# Tuning a helical minibinder against a cupin domain

The target, a cupin type-2 domain-containing protein: MKQAKRDVPVRVDTPDATARQRTGFGDASGYGELSGEYFTFAAGTDITPLLAGLEDDHCQCPHWGYVLTGDLGVSYTDGSRETARAGDLFYWPPGHTVRAREDSEIVMFSPQEEHSAVIEHIQAKLG

The starting binder, 64 residues long: SMNEVMAIQAAMRHSELRAKRLTRMIHATGSGVEAARLREALRKTLENFDRLARELVEELRRMQ

Computed backbone of the complex, before any changes:
Amino acid sequence: MKQAKRDVPVRVDTPDATARQRTGFGDASGYGELSGEYFTFAAGTDITPLLAGLEDDHCQCPHWGYVLTGDLGVSYTDGSRETARAGDLFYWPPGHTVRAREDSEIVMFSPQEEHSAVIEHIQAKLG
Amino acid sequence: SMNEVMAIQAAMRHSELRAKRLTRMIHATGSGVEAARLREALRKTLENFDRLARELVEELRRMQ
């Protein structure tokens, strides 16, 4: 799921501070410690071939993050699709792959053990 | 290739970590619709591990 900033509910709005919060933004139970991550993608990059061999040929590691710049197409195992654009919060549940429509940069937080294993798989695919 | 062996091994480690987490979540959840959903996810993850194990053996054989 993704949330543009203006769609995130306001909880606090004062001259000195604002807070916006979307609840129900993914369940982290049982995943353990998180890694903090920056990823960049050149326009046209599609990571799908790099996920081949993982379960359903998709990433099964959830990600919570924010799009710093760009435009990312996200596809899920069930065939559903979404777009995450600059300024969006996102939660990508298990069963996703990503392609960049523009040069893009994201920050995200992922279960460190499960995502480290996915990154090792990607590293091996890249040689 | 060695790169393909390493890719399969990393995918197997991921499946193992995922299966361990799903097992913990099933024990914490107990029974009901959510536990049934988690058991199905675990079954699928274990099937993927078995597939990867077969692929590993075949890749090692191709490298001989």
């Amino acid at each position: 799921m993704k949330q543009a900033k203006r769609d995130v509910p306001v909880r606090v709005d004062t001259p000195d501070a604002t807070a916006r919060q979307r609840t129900g933004f993914g369940d982290a139970s049982g995943y353990g410690e998180l890694s903090g991550e920056y990823f960049t993608f050149a326009a046209g990059t599609d990571i799908t071939p790099l996920l081949a061999g993982l379960e359903d040929d998709h990433c099964q590691c959830p990600h919570w993050g924010y799009v710093l710049t760009g435009d990312l197409g996200v596809s899920y195992t069930d065939g559903s699709r979404e777009t995450a654009r600059a300024g969006d919060l996102f939660y990508w549940p298990p069963g996703h792959t990503v392609r960049a429509r523009e040069d893009s940069e994201i920050v995200m937080f992922s279960p460190q053990e499960e995502h480290s294993a996915v990154i090792e798989h990607i590293q091996a695919k890249l040689g | 290739s060695m790169n393909e062996v390493m890719a399969i091994q990393a995918a197997m480690r991921h499946s193992e970590l995922r299966a361990k987490r799903l097992t913990r979540m099933i024990h914490a959840t107990g029974s009901g619709v959510e536990a049934a959903r988690l058991r199905e996810a675990l079954r699928k993850t274990l099937e993927n591990f078995d597939r990867l194990a077969r692929e590993l053996v075949e890749e090692l054989r191709r490298m001989q």

The site combines a helical stretch of the target, from Glu113 to Lys125, with loops at Ser29 to Tyr31 and Gly53 to Gln60. It is rich in acidic side chains. The binder's first helix runs along the helical stretch and reaches both loops, while its second meets target Gly53 to Asp56. All mutations are in the binder, and each trial is compared with the best design so far.

Nothing here is measured: structures and effects on binding are all computed predictions.

## Trial 1

What does p.Asn48His do in the second helix?

It is expected to enhance affinity, and it is kept. Asn48 only rests against target Glu55, whereas histidine lies against target Leu54 and Glu55 and hydrogen-bonds to the backbone of target Gly53 and Glu55. A ring offering both a flat face and polar nitrogens seems to suit this loop, even though binder Arg51 loses its bond to target Gly53.

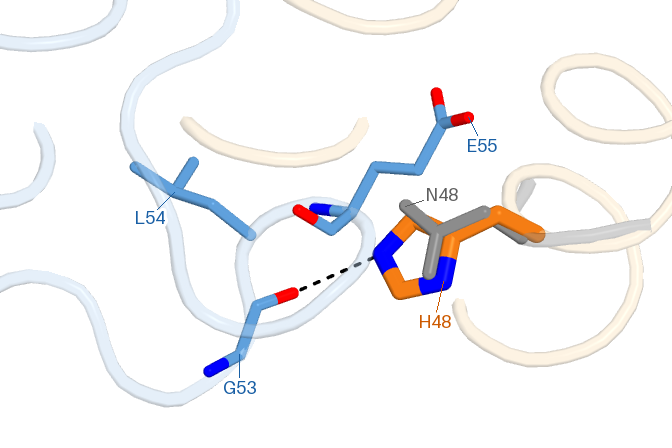
The p.Asn48His mutation, with the old side chain in gray, the new one in orange and target Gly53, Leu54 and Glu55 in blue. In every panel, a dashed line is a polar contact in that particular model; the description keeps to bonds found in a majority of the models.

## Trial 2

How does the design respond to p.His14Gln/p.Arg43Glu?

The pair is expected to enhance affinity and is carried forward. In the first helix, His14 lies against target Gln60, Glu114, Ala117 and Val118. Gln14 stays against target Ala117 and Val118 and hydrogen-bonds to target Glu114, while binder Arg13 also settles against target Ala117. A neutral donor plausibly suits the nearby acid. Position 43 has no lasting contact either way, but the two effects cannot be separated.

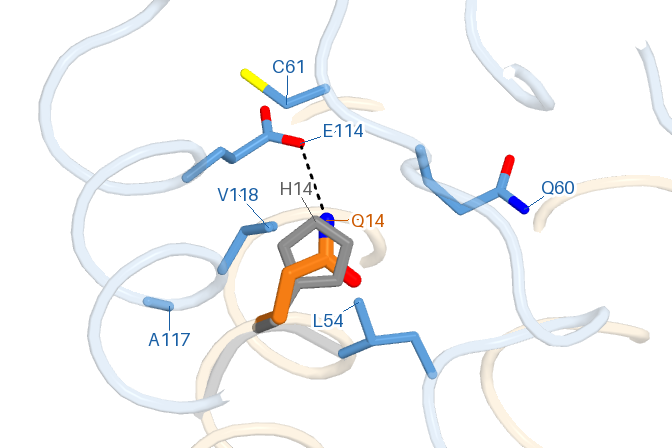
The p.His14Gln mutation near target Gln60, Glu114, Ala117 and Val118.

## Trial 3

What follows from p.Met6Arg/p.Met25Gln/p.Leu60Glu?

Enhanced affinity is expected, so all three stay. Met25 only grazes target Ser29, but glutamine's amide hydrogen-bonds to its backbone. Position 6 still just brushes target Ala124, position 60 remains off the interface, and binder Arg21 loses some close contact with target Glu114. The new bond may help, though so might replacing hydrophobic side chains with polar ones.

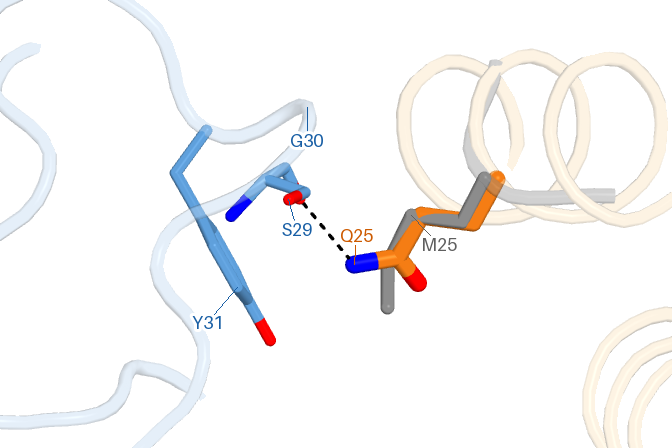
The p.Met25Gln mutation beside target Ser29, Gly30 and Tyr31.

## Trial 4

What is the effect of p.Gln14Asp/p.Arg24Tyr/p.Lys44Arg?

This set is expected to reduce affinity and is dropped. Asp14 trades contact with target Ala117 and Val118 for target Leu54, and brings a negative charge close to target Glu114. Tyr24 leans on target Gly30 without arginine's backbone hydrogen bond. Arg44, though still positive, loses lysine's salt bridge to target Asp56 and only skims target Glu55. Any of these could contribute.

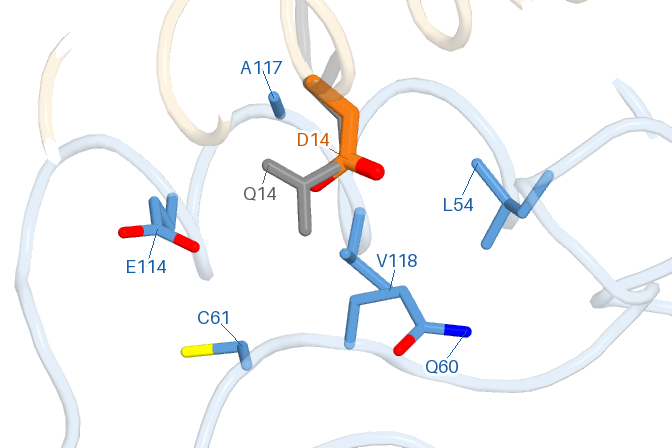
The p.Gln14Asp mutation among target Leu54, Glu114, Ala117 and Val118.

## Trial 5

How does p.Val5Ile/p.Phe49Tyr fare?

Affinity is expected to stay about the same, and the pair is not adopted. Position 5 in the first helix and position 49 in the second have no stable target contact before or after, so the added methyl and hydroxyl groups apparently have little to act on.

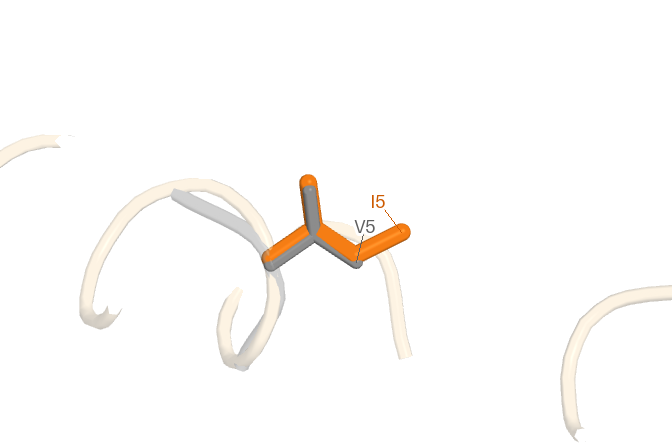
The p.Val5Ile mutation, with no target residue close enough to draw.

## Trial 6

What happens with p.Glu4Ala/p.Phe49Tyr?

Little change in affinity is expected, and the best design so far stands. Glu4 forms a salt bridge with target Lys125 in the starting design but has no persistent contact by now, which may be why alanine is tolerated. Tyr49 again stays clear of the target, and binder Arg13 slips off target Ala117.

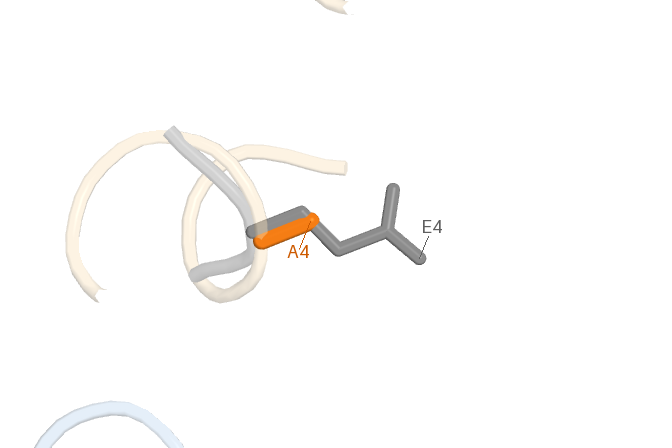
The p.Glu4Ala mutation, with no target residue within drawing range.

## Trial 7

What does p.Gly32Arg/p.Glu47Gln bring?

It is expected to leave affinity essentially unchanged and is set aside. These second-helix mutations make the binder more positive, which might seem useful against an acidic site, but neither position engages the target with its old or new residue.

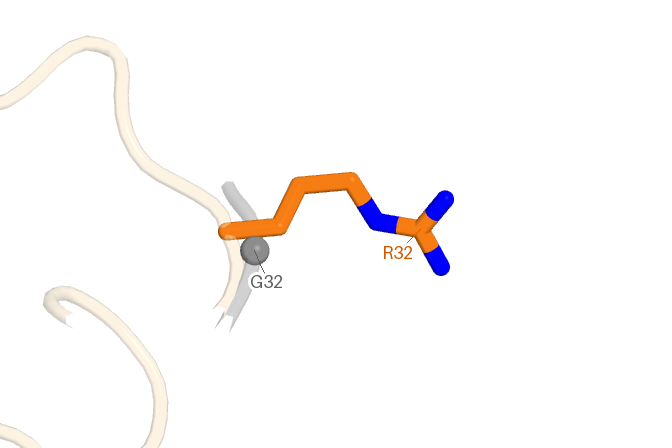
The p.Gly32Arg mutation, with no target residue near enough to show.

## Trial 8

How does p.Arg24Met/p.His48Gln compare?

Reduced affinity is expected, so both are discarded. Methionine cannot reproduce arginine's hydrogen bond to the backbone of target Gly30 and merely grazes it. Gln48 still bonds to target Gly53 and lies against target Glu55, but loses histidine's contact with target Leu54 and its bond to the target Glu55 backbone. The grip probably loosens on both loops.

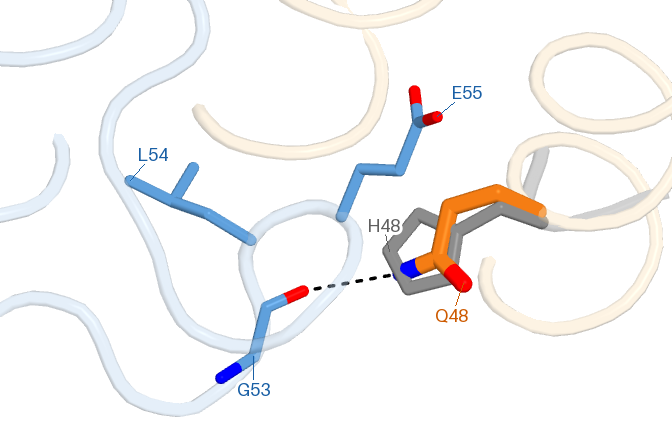
The p.His48Gln mutation beside target Gly53, Leu54 and Glu55.

## Trial 9

What comes of p.Arg21Lys/p.Lys44Glu?

The pair is expected to reduce affinity sharply and is not kept. Arg21, in the first helix, lies against target Gly30 and Tyr31, hydrogen-bonds to target Tyr31 and forms a salt bridge with target Glu114. Lysine, lacking arginine's branched tip, only rests on target Tyr31. Glu44 replaces the salt bridge to target Asp56 with a like charge near target Glu55. Binder Ala7, Arg13 and Gln25 lose contacts too, suggesting a wider disturbance.

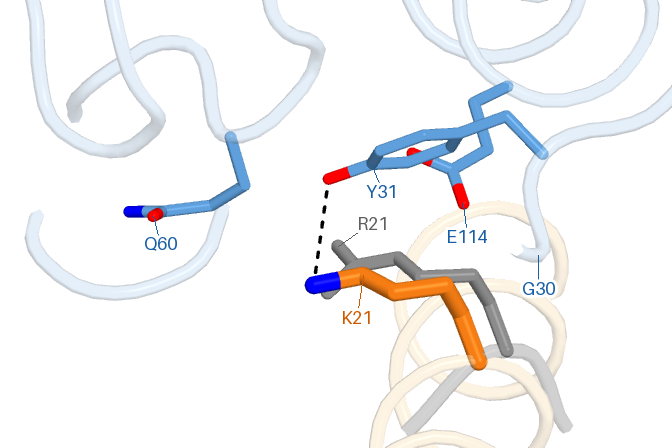
The p.Arg21Lys mutation near target Gly30, Tyr31 and Glu114.

## Trial 10

Where does p.Ala10Gly/p.Arg18Tyr/p.Arg21Tyr lead?

It is expected to reduce affinity greatly and is dropped. No reliable bound arrangement emerges, so only the old contacts offer clues. Glycine removes the methyl group resting on target Glu120 and His121, and uncharged tyrosines cannot keep the salt bridges from binder Arg18 to target Glu55 and from binder Arg21 to target Glu114.

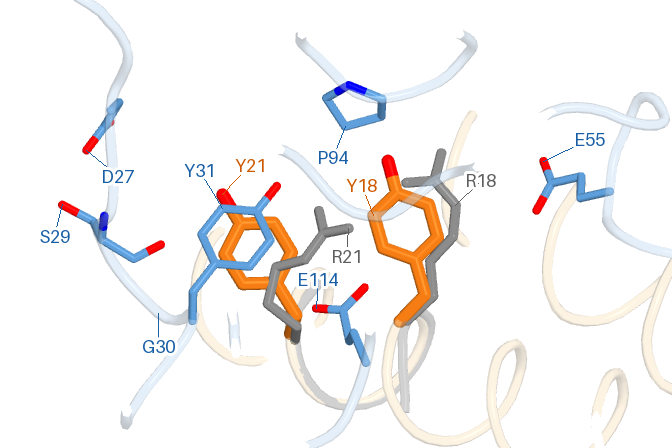
The p.Arg21Tyr and p.Arg18Tyr mutations laid onto the earlier design's pose, near target Tyr31, Glu55 and Glu114.

## Trial 11

What results from p.Glu4Ala/p.Arg18Gln/p.Gly32Arg/p.Glu47Gln?

Together they are expected to enhance affinity, and all four join the best design so far. Gln18 replaces arginine's salt bridge to target Glu55 with a hydrogen bond and stays against target Gln60. Binder Lys44 gains contact with target Glu55, while binder Arg13 leaves target Ala117 and binder Gln14 leaves target Val118.

The other three mutations lie off the interface and showed little effect in trials 6 and 7. That points toward Gln18, perhaps because a shorter side chain eases crowding around target Glu55, but it is not tested alone.

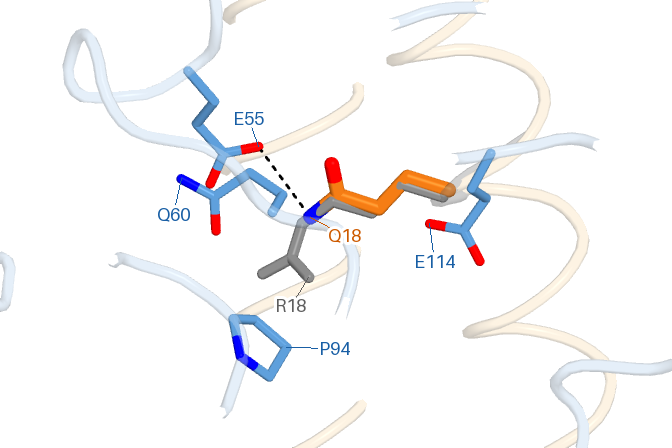
The p.Arg18Gln mutation beside target Glu55 and Gln60.

## Trial 12

What does p.Ala10Gly/p.Arg21Met do?

A large reduction in affinity is expected, and the pair is discarded. Met21 lies against target Gly30 and Tyr31 but lacks arginine's hydrogen bond and salt bridge. Gly10 loses alanine's snug fit on target Glu120 and His121, only brushing target Ala117 and His121, and may destabilize the helix. Binder Ala11 gains contact with target Leu54, but binder Arg13 releases target Glu120, and binder Gln18 releases target Glu55 and Gln60.

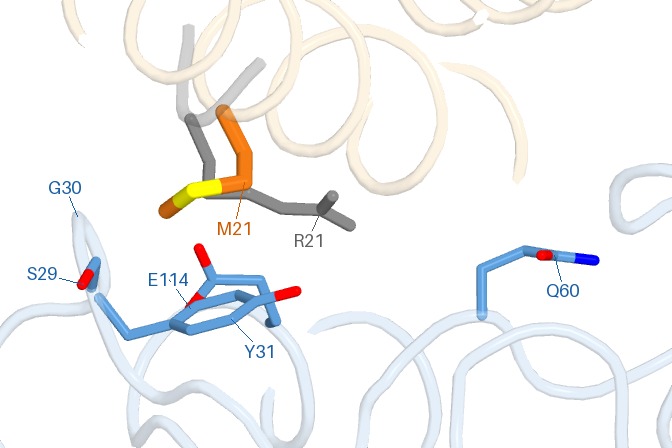
The p.Arg21Met mutation near target Gly30, Tyr31 and Glu114.

## Trial 13

What happens when p.Ala11Leu is made alone?

It is expected to reduce affinity severely and is not adopted. Ala11, in the first helix, lightly touches target Gly53, Leu54 and His121. With leucine, the binder cannot be placed with confidence. The likely reason is lack of room: a light contact need not mean a cavity waiting to be filled.

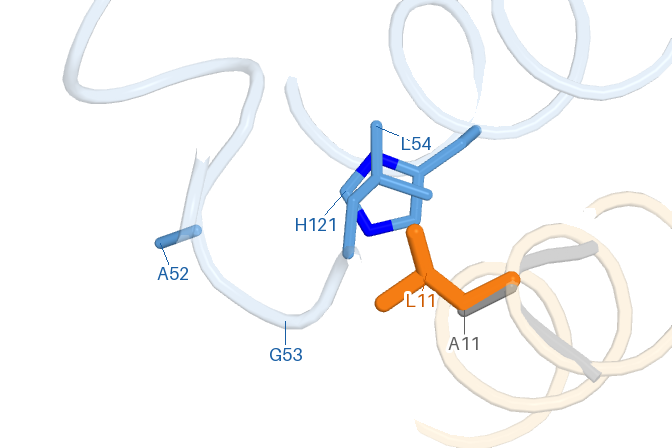
The p.Ala11Leu mutation laid onto the earlier design's pose, near target Gly53, Leu54 and His121.

## Trial 14

How does p.Arg13Leu/p.Gln14Met/p.Leu17Ile/p.Arg24Thr turn out?

Greatly reduced affinity is expected, and the set is dropped. The modelled complex is too uncertain to read. Leucine cannot keep Arg13's salt bridge to target Glu120, and threonine is probably too short for Arg24's bond to target Gly30. The other mutations reshape side chains resting on target Ala117 (position 14) and target Glu113 and Glu114 (position 17). Their separate effects are unknown.

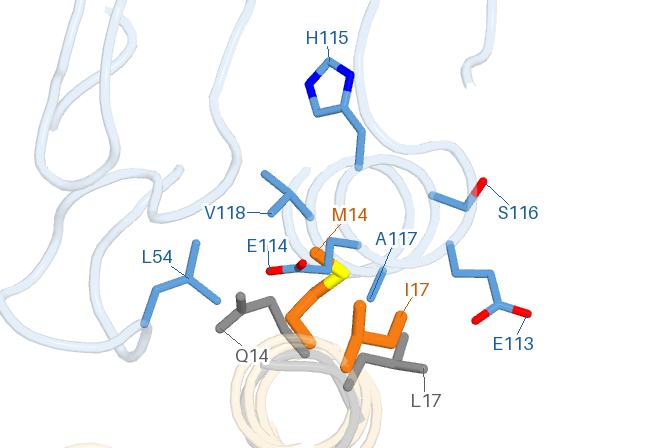
The p.Gln14Met and p.Leu17Ile mutations laid onto the earlier design's pose, near target Glu113, Glu114 and Ala117.

## Trial 15

What is the effect of p.Asn3Tyr/p.Gln14Tyr?

These are expected to reduce affinity steeply, and neither stays. No dependable binding position is found. Asn3 only skims target Ala124 and Gly127, whereas Gln14 sits against target Ala117 within the interface. Tyrosine may be too large at position 14, which accommodates the smaller histidine ring, though Tyr3 could also contribute.

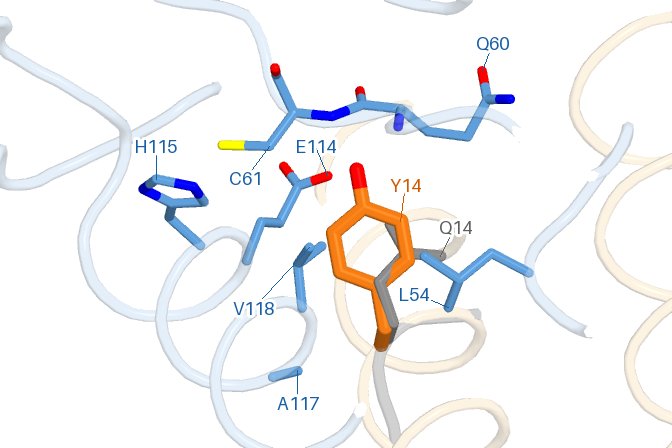
The p.Gln14Tyr mutation laid onto the earlier design's pose, among target Leu54, Gln60, Glu114 and Ala117.

## Trial 16

How does the binder fare with p.Thr45Arg/p.His48Arg?

Affinity is expected to be much reduced, so the pair is set aside. Thr45 hydrogen-bonds to target Glu55 and His48 fits against the same loop, but with arginines no trustworthy complex emerges. Their charge complements the loop, so their length is the more plausible problem.

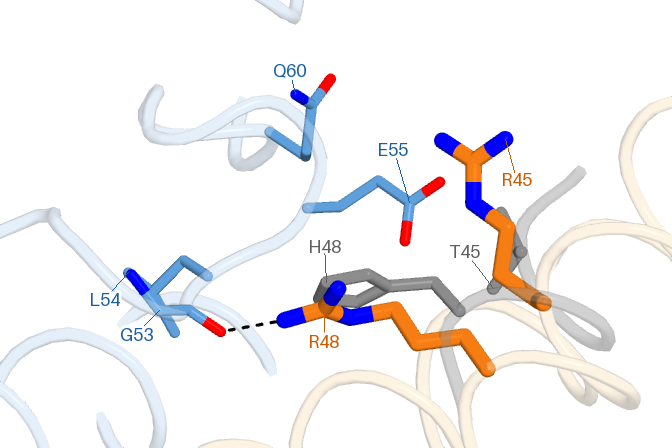
The p.His48Arg and p.Thr45Arg mutations with target Gly53, Leu54, Glu55 and Gln60.

## Trial 17

What follows from p.Ala7Gly/p.Leu17Phe/p.Lys44Leu/p.Leu52Ile?

The combination is expected to reduce affinity heavily and is not kept. Leu44 loses the salt bridge to target Asp56 and only grazes target Glu55. Gly7 gives up alanine's contact with target Lys125, though its backbone bonds to target His121. Phe17 still rests on target Glu113 and Glu114, and position 52 still just brushes target Gly53. Binder Arg21 also loses its hydrogen bond to target Tyr31. The lost polar contacts are likely contributors, but none is isolated.

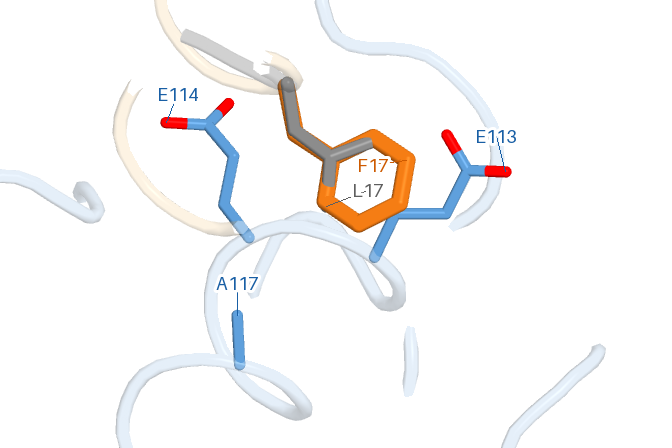
The p.Leu17Phe mutation beside target Glu113, Glu114 and Ala117.

## The resulting design

The overall best design comes from trial 11: SMNAVRAIQAAMRQSELQAKRLTRQIHATGSRVEAARLREALEKTLQHFDRLARELVEEERRMQ

It carries the mutations of trials 1, 2, 3 and 11. Its interface is modelled with confidence, and its affinity is expected to be greatly enhanced over the starting binder's.

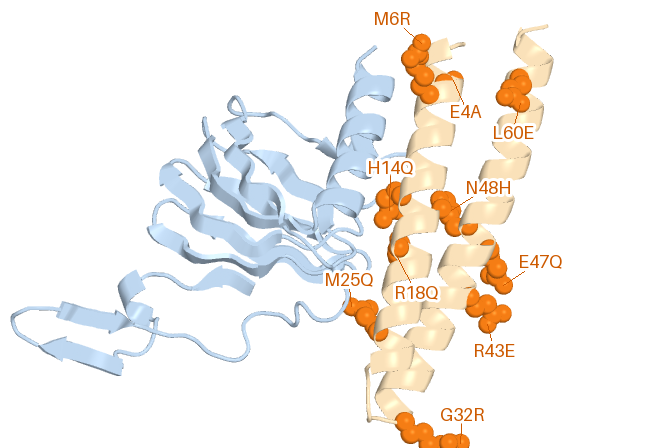
The final complex, with the target in pale blue, the binder in pale orange and side chains that differ from the start as orange spheres.

## What this target wants from a binder

Along the target's helical stretch, the predictions favor alanine at binder positions 7, 10 and 11, with Gln14 and Leu17 resting on the surface and Arg13 pairing with target Glu120. Arg21 links target Tyr31 to target Glu114, while binder Arg24 and Gln25 bond to the backbone of target Gly30 and Ser29.

At the acidic loop, they favor precisely placed polar groups: binder Gln18 and Thr45 for target Glu55, binder Lys44 for target Asp56, and binder His48 against target Gly53 to Glu55.

They disfavor extra bulk at binder position 11. With less certainty, since these mutations come in groups, they also disfavor glycine at 7 or 10, tyrosine at 14, acids at 14 or 44, arginines at 45 and 48, and replacing Arg21, Arg24 or Lys44, even where the substitute keeps the charge at 21 or 44.